# Designing a Nanobody Against a Naegleria Alba-like Protein

The target was a DNA/RNA-binding Alba-like domain-containing protein from Naegleria.

Target sequence: MSTSSNVPQGKQDDNKIQVSATKQSLSFYVYLSKKFLKNNEEIELSGLGSAINTVVSCAEILKNQKLATISKIQTSTVPVSSKNEQSFQKAKIQIYLKKTAGFDAIIQKQEEEQEERKKQKEQK

Starting nanobody, numbered sequentially: EVQLVESGGGQVETGGSLRLSCQASGSISSILQTAWFRQRPGKEREFVATILSSDGSTTYGSSVKGRFTISRDNAKSTVYLQMNSLKPEDTAVYYCYADYVSGRSWGQGTQVTVSS

Co-folded model of the target and the binder:
Amino acid sequence: MSTSSNVPQGKQDDNKIQVSATKQSLSFYVYLSKKFLKNNEEIELSGLGSAINTVVSCAEILKNQKLATISKIQTSTVPVSSKNEQSFQKAKIQIYLKKTAGFDAIIQKQEEEQEERKKQKEQK
Amino acid sequence: EVQLVESGGGQVETGGSLRLSCQASGSISSILQTAWFRQRPGKEREFVATILSSDGSTTYGSSVKGRFTISRDNAKSTVYLQMNSLKPEDTAVYYCYADYVSGRSWGQGTQVTVSS
Repeated sequence: MSTSSNVPQGKQDDNKIQVSATKQSLSFYVYLSKKFLKNNEEIELSGLGSAINTVVSCAEILKNQKLATISKIQTSTVPVSSKNEQSFQKAKIQIYLKKTAGFDAIIQKQEEEQEERKKQKEQK
Repeated sequence: EVQLVESGGGQVETGGSLRLSCQASGSISSILQTAWFRQRPGKEREFVATILSSDGSTTYGSSVKGRFTISRDNAKSTVYLQMNSLKPEDTAVYYCYADYVSGRSWGQGTQVTVSS
């Protein structure tokens, strides 16, 4: 995005999620994906090596909940540096997810159901 | 690019039925979902129903669930909205919407009027 100031806009990072197999849970990435889809028509999930499993699982959860559709899948092999100064090749996946027309309705229903369960727990 | 043409709007009495049609043309193989939205007088455009191209699954807005049915005829490249048990609050301009790989398109809208 072109601006007249030197301050970078963070808007581009609000639609891209780099998944780590070790830093956060699958449920965290599902939550973050829903949060980003609230403000974006499309998001990108990406991951290297063992993180690919989490990327695919996250995308499938969003599809099964009817929150998003997959618009594109890209695969590649990228070099990564090692401490032995040898370059390793790691598999990479990028999955692009477009928000469904029913996204807001489904999210609102999920949030209402969560609030009702929270109220029932607090009464017990 | 995808073009959408709605038809089937009109006037109907409370409790009646109406079927809207949305015919798609152009890059129709790239469509990810087709949906209906409506804009009631003085209100913002609201979601009515969608059907996903991938598996044909459907989702409905709460105010129309159980009364409206979205369906697809692939041979005619047409998506339908069957509206049953119509109420005066269903009066609106109904818009067809398609989301596809490289963009999105809206139809021109068709007026539905439900009289008391």

All structures and binding outcomes here were computed, not measured.

## 1. Candidate I28T/R104Q

Modeling suggested that I28T/R104Q loosened binding relative to the parent, the best design so far. Binder Ile28 had made no lasting contact, but Arg104 in CDR3 had formed a salt bridge with target Glu41. No reliable pose emerged, plausibly because neutral glutamine could not replace that charge pairing.

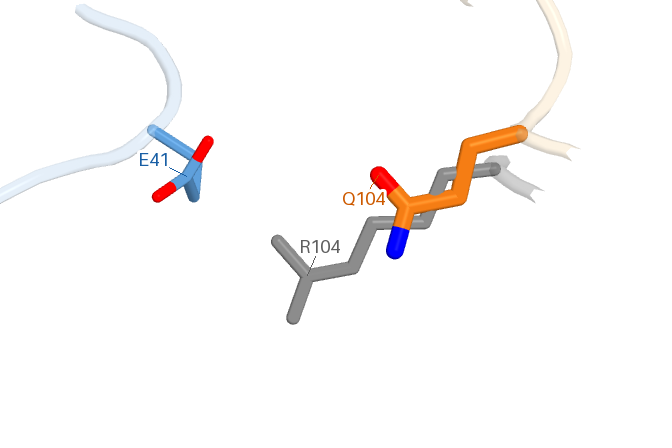
R104Q beside target Glu41, with the old side chain gray, the new one orange and the target blue. Only one of the repeated predictions is pictured each time, with dashes for its possible hydrogen bonds; only those that persist from model to model count as bonds in the text.

## 2. Candidate Y97K/Y100F

The binder with Y97K/Y100F was predicted to underperform the parent. In CDR3, Tyr97 had grazed target Ala101, and Tyr100 had made a backbone hydrogen bond to target Lys98. The complex became uncertain. Since phenylalanine preserves the backbone, the new charge near a lysine-rich surface was the likelier cause.

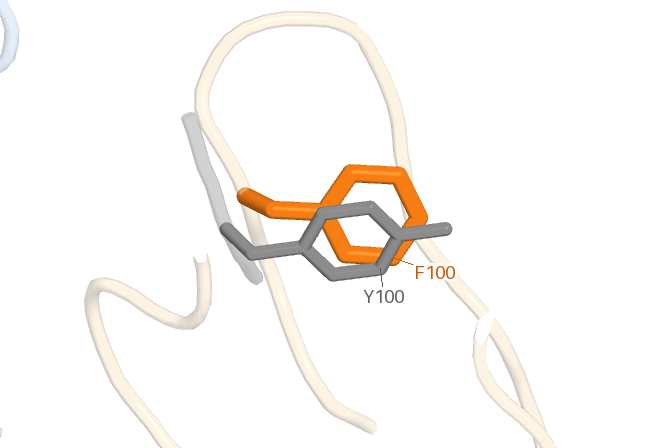
Y100F, with no target residue close enough to draw.

## 3. Candidate Q33E/L52F

Q33E/L52F produced much tighter predicted binding and became the parent. In CDR1, Glu33 kept glutamine's contacts with target Thr100 and Ala101, including the hydrogen bond to the Ala101 backbone, but lost the bond to Lys99. In CDR2, Leu52 had rested on target Thr69, whereas Phe52 lay against Lys66 and Thr100. Binder Leu32 shifted from target Ser71 and Lys98 to Thr69.

The ring may have filled the space better, and the acid may have suited the basic surroundings, but their contributions were not separated.

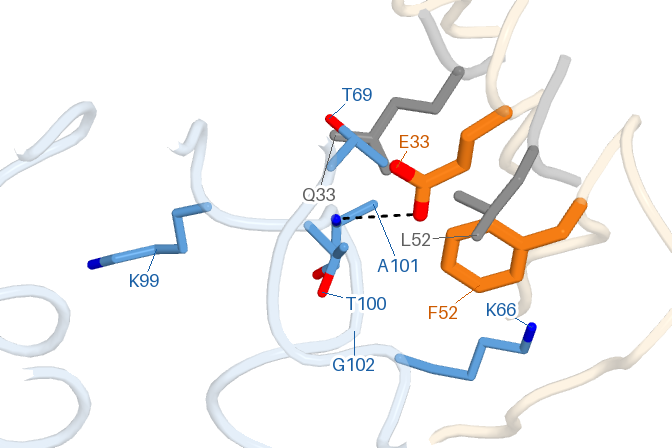
Q33E/L52F among target Lys66, Thr69 and Lys99 through Gly102.

## 4. Candidate E33N/F52E

E33N/F52E yielded a binder expected to grip far less firmly than the parent. It could not be placed reliably. Asparagine was perhaps too short to reach the target's Ala101 backbone, while glutamate put a charge where a ring had covered target Thr100.

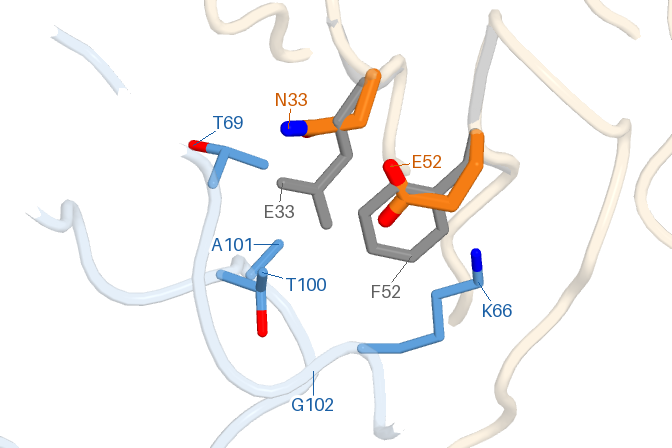
E33N/F52E laid onto the parent's pose, near target Lys66, Thr100 and Ala101.

## 5. Candidate F52L/S54K

With F52L/S54K installed, the binder was predicted to be far inferior, and its pose was unresolved. Leucine had been compatible with the starting complex, so removing the ring was probably only part of the explanation. Binder Ser54 had skirted target Lys66, which could repel an incoming lysine.

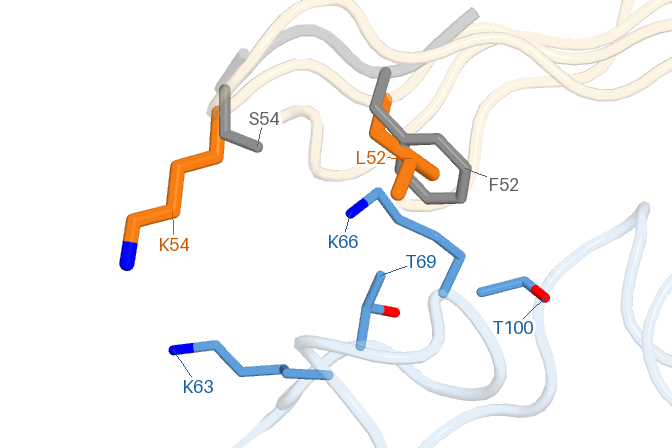
F52L/S54K near target Lys63, Lys66, Thr69 and Thr100.

## 6. Candidate G103H/R104P

The modeled complex suggested that G103H/R104P greatly loosened binding. Binder His103, like the glycine, only brushed target Lys98. Pro104 did likewise and gave up the salt bridge to target Glu41. Proline may also have constrained CDR3 unfavorably.

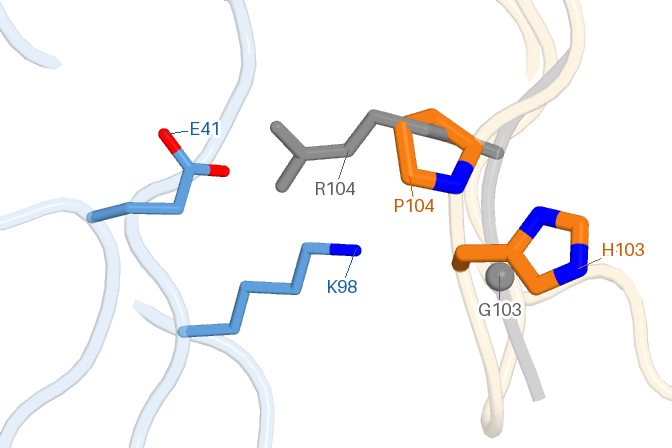
G103H/R104P with target Glu41 and Lys98.

## 7. Candidate F52M

The F52M binder underperformed the parent in the prediction. Where Phe52 had pressed against target Lys66 and Thr100, methionine made only glancing contact with Thr69 and Thr100. This single change isolated the value of phenylalanine, whose broad, rigid ring apparently fitted better than a flexible chain.

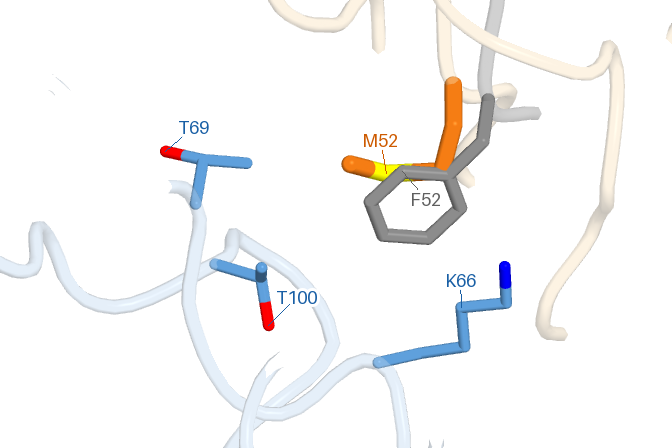
F52M with target Lys66, Thr69 and Thr100.

## 8. Candidate T59D/G103K

T59D/G103K produced weaker predicted binding. Asp59 in CDR2 kept threonine's contact with target Ile106 and added a salt bridge to Lys109, while binder Glu33 gained a hydrogen bond to the target's Gly102 backbone. These gains did not explain the result. Possible costs were an acid beside hydrophobic Ile106 and the binder's new Lys103 near target Lys98.

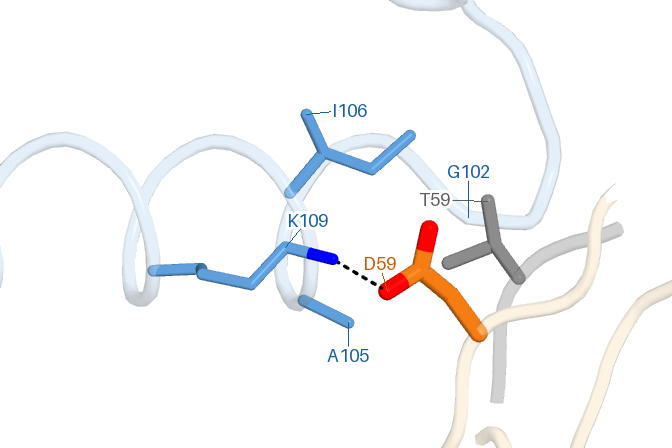
T59D with target Gly102, Ala105, Ile106 and Lys109.

## 9. Candidate E33G/F52P

E33G/F52P yielded a much looser predicted grip and no dependable pose. Glycine removed the side chain that bonded to target Ala101, and proline removed the ring beside target Lys66 and Thr100. Either could also have disturbed its loop.

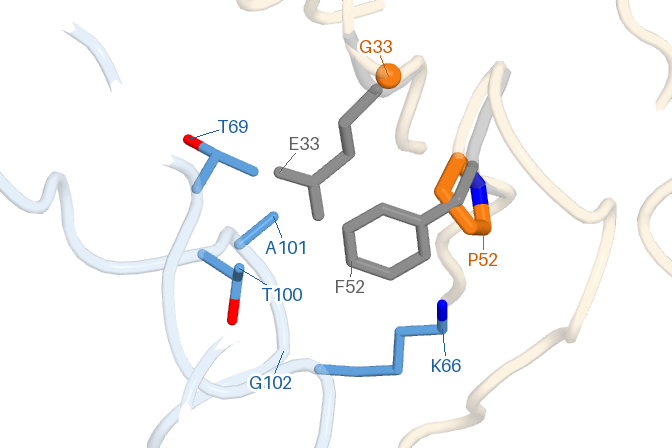
E33G/F52P laid onto the parent's pose, near target Lys66, Thr100 and Ala101.

## 10. Candidate T50Y/S54N

With T50Y/S54N installed, the binder was computed to be far inferior, with no settled placement. In CDR2, Thr50 had lightly touched target Ala101 and Gly102, and Ser54 had grazed Lys66. Tyrosine may have crowded that target loop, although the asparagine could have contributed.

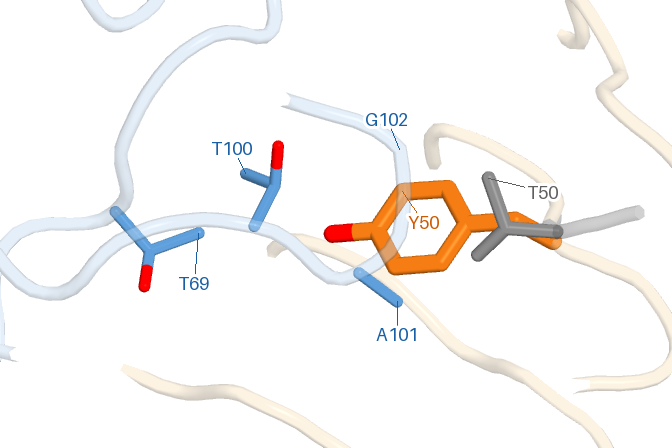
T50Y near target Thr69, Thr100, Ala101 and Gly102.

## 11. Candidate E33S/D55Y

Modeling suggested that E33S/D55Y loosened binding sharply, leaving the complex ill defined. Serine probably lacked glutamate's reach to target Ala101, and tyrosine could not reproduce the salt bridge between binder Asp55 and target Lys66.

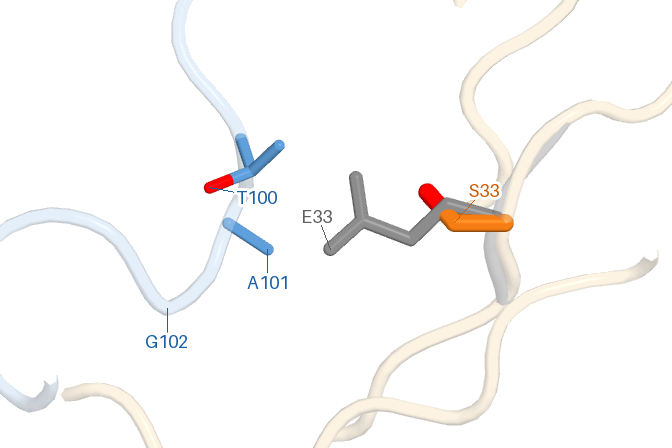
E33S laid onto the parent's pose, beside target Thr100, Ala101 and Gly102.

## 12. Candidate Y100N/G103L

The Y100N/G103L binder roughly matched the parent in predicted binding and was not retained. Asn100 preserved the backbone hydrogen bond to target Lys98, while Leu103 lost glycine's faint contact with it. A bond made through the main chain evidently did not require tyrosine's ring.

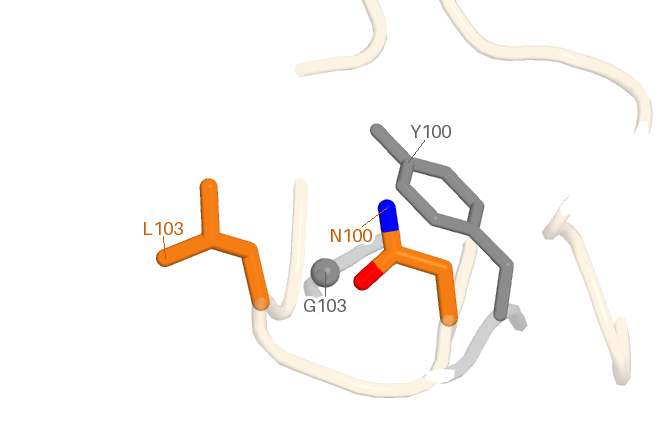
Y100N/G103L, with no target residue close enough to draw.

## 13. Candidate T34I/T59Y

T34I/T59Y produced tighter predicted binding and was carried forward. Neither side chain at binder position 34 engaged the target steadily, while Tyr59 maintained the contact with target Ile106. Binder Phe52 now reached Ile106 too, and Glu33 bonded to the target's Gly102 backbone. Tyrosine may have covered the helix better, or Ile34 may have helped indirectly.

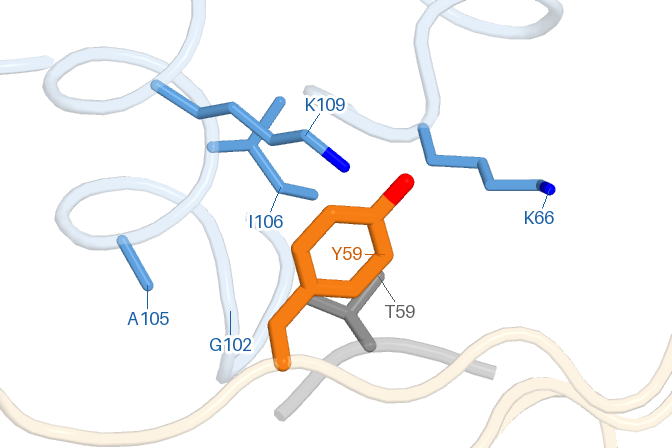
T59Y with target Lys66, Gly102, Ala105, Ile106 and Lys109.

## 14. Candidate E33F/S57F

E33F/S57F yielded a binder expected to grip far less firmly, and no convincing pose was found. Phe33 could not replace glutamate's hydrogen bonds to the backbone of target Ala101 and Gly102. Binder Ser57 had only skimmed target Lys66, and the effect of a ring there remained unclear.

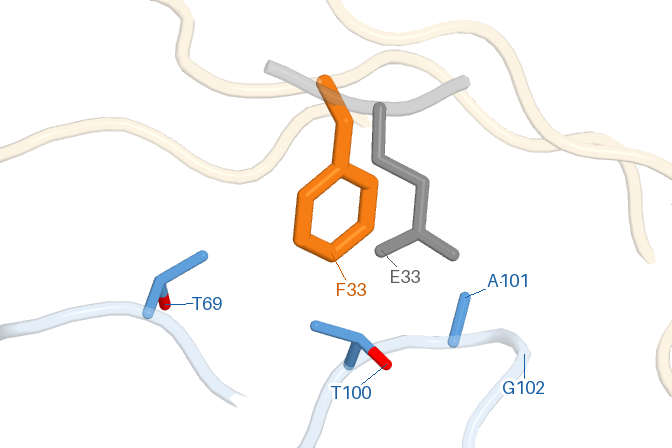
E33F near target Thr69, Thr100, Ala101 and Gly102.

## 15. Candidate E33Y/Y59N

With E33Y/Y59N installed, the binder was predicted to be about equivalent, and the parent stayed. Tyr33 contacted target Thr69, Thr100 and Ala101 and kept the hydrogen bond to Ala101, suggesting that its hydroxyl could substitute for a carboxylate. Asn59 still met target Ile106. However, binder Phe52 lost target Thr100 and Ile106, binder Tyr97 lost target Ala101, and binder Lys65 approached the like-charged target Lys109. Gains and losses may have balanced.

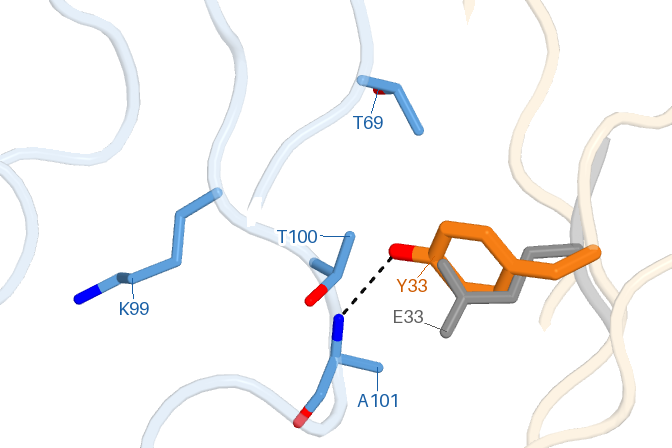
E33Y with target Thr69, Lys99, Thr100 and Ala101, the parent laid onto the new pose.

## 16. Candidate S57W

The modeled complex suggested that S57W tightened binding, and it became the parent. Serine had scarcely reached target Lys66, whereas tryptophan spanned Lys66 and Ile106, probably covering their nonpolar surfaces. Binder Tyr59 gained contact with target Ala105, and Asp99 and Gly103 in CDR3 engaged target Lys98 more closely. The Glu33 bond to target Gly102 and the Phe52 contact with target Ile106 were lost, so neither appeared essential.

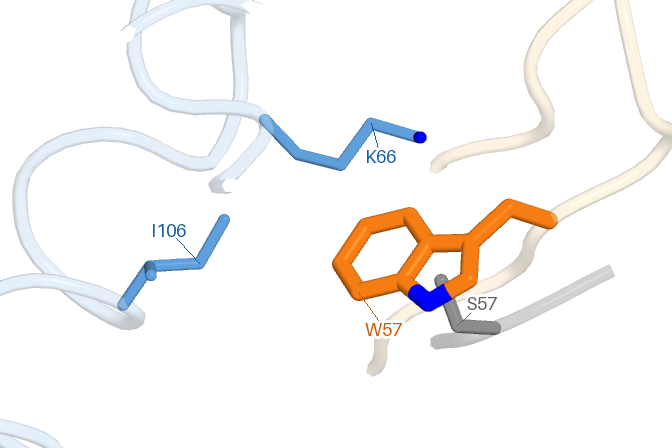
S57W with target Lys66 and Ile106.

## 17. Candidate L32A/E33I

The L32A/E33I binder was predicted to fall far short of the parent, and its position was indeterminate. Alanine shortened the side chain that had rested on target Thr69, while isoleucine offered no polar group to the target's Ala101 backbone.

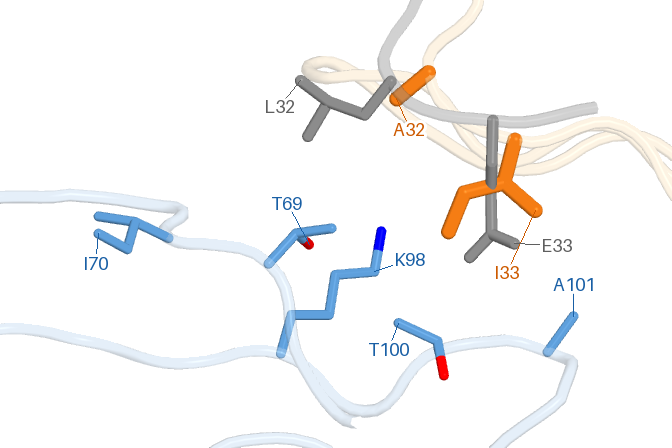
L32A/E33I with target Thr69, Ile70, Lys98, Thr100 and Ala101.

## 18. Candidate E33M

E33M produced far weaker predicted binding and no trustworthy pose. Methionine has roughly glutamate's reach but hydrogen-bonds poorly. As a lone change, it suggested that length was insufficient without a polar tip to meet target Ala101.

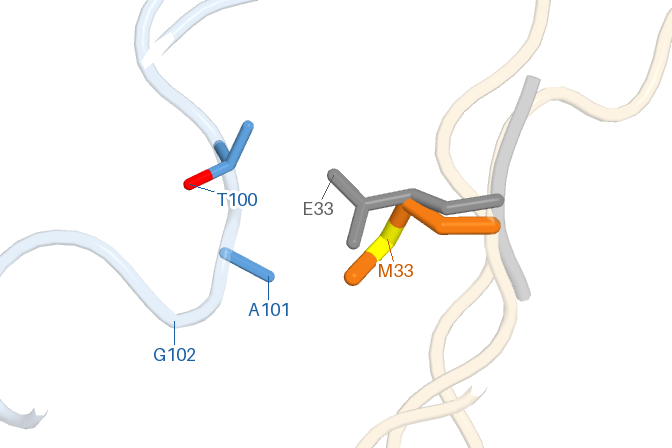
E33M beside target Thr100, Ala101 and Gly102.

## What the target favored

The best design was candidate 16, which carried Q33E/T34I/L52F/S57W/T59Y. Its interface was modeled with confidence, and its predicted binding far exceeded that of the starting nanobody.

Final sequence: EVQLVESGGGQVETGGSLRLSCQASGSISSILEIAWFRQRPGKEREFVATIFSSDGWTYYGSSVKGRFTISRDNAKSTVYLQMNSLKPEDTAVYYCYADYVSGRSWGQGTQVTVSS

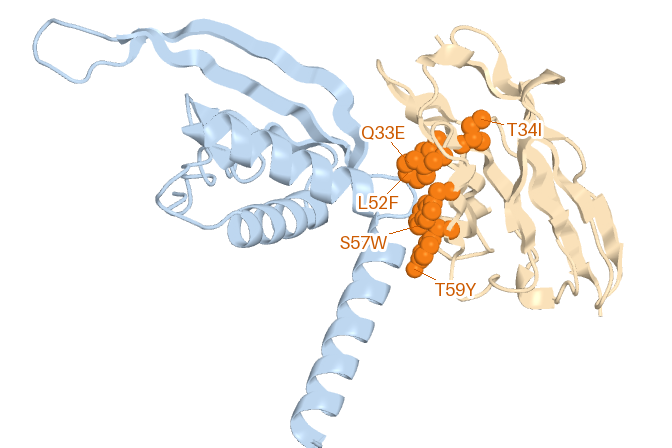
The final complex, with the target pale blue, the binder pale orange and the changed side chains as orange spheres.

The predictions favored a long, polar-tipped side chain at binder position 33, hydrogen-bonded to the target's Ala101 backbone. Glutamate, glutamine and tyrosine all made that bond. Binder Phe37, Phe47 and Tyr97 surrounded the same alanine, and Leu32 rested on target Thr69.

They also favored aromatic CDR2 residues over target Lys66, Thr100, Ala105 and Ile106. Single changes supported Phe52 and Trp57, while the case for Tyr59 was less certain. Three salt bridges completed the interface, joining binder Asp55, Asp99 and Arg104 to target Lys66, Lys98 and Glu41, respectively. Binder position 100 worked through its backbone and tolerated asparagine.

The predictions argued against short or nonpolar residues at binder position 33 and against losing the ring at 52. On evidence from paired changes only, they also disfavored bulk at 50, removal of the charges at 55 or 104, and new lysines facing this lysine-rich surface.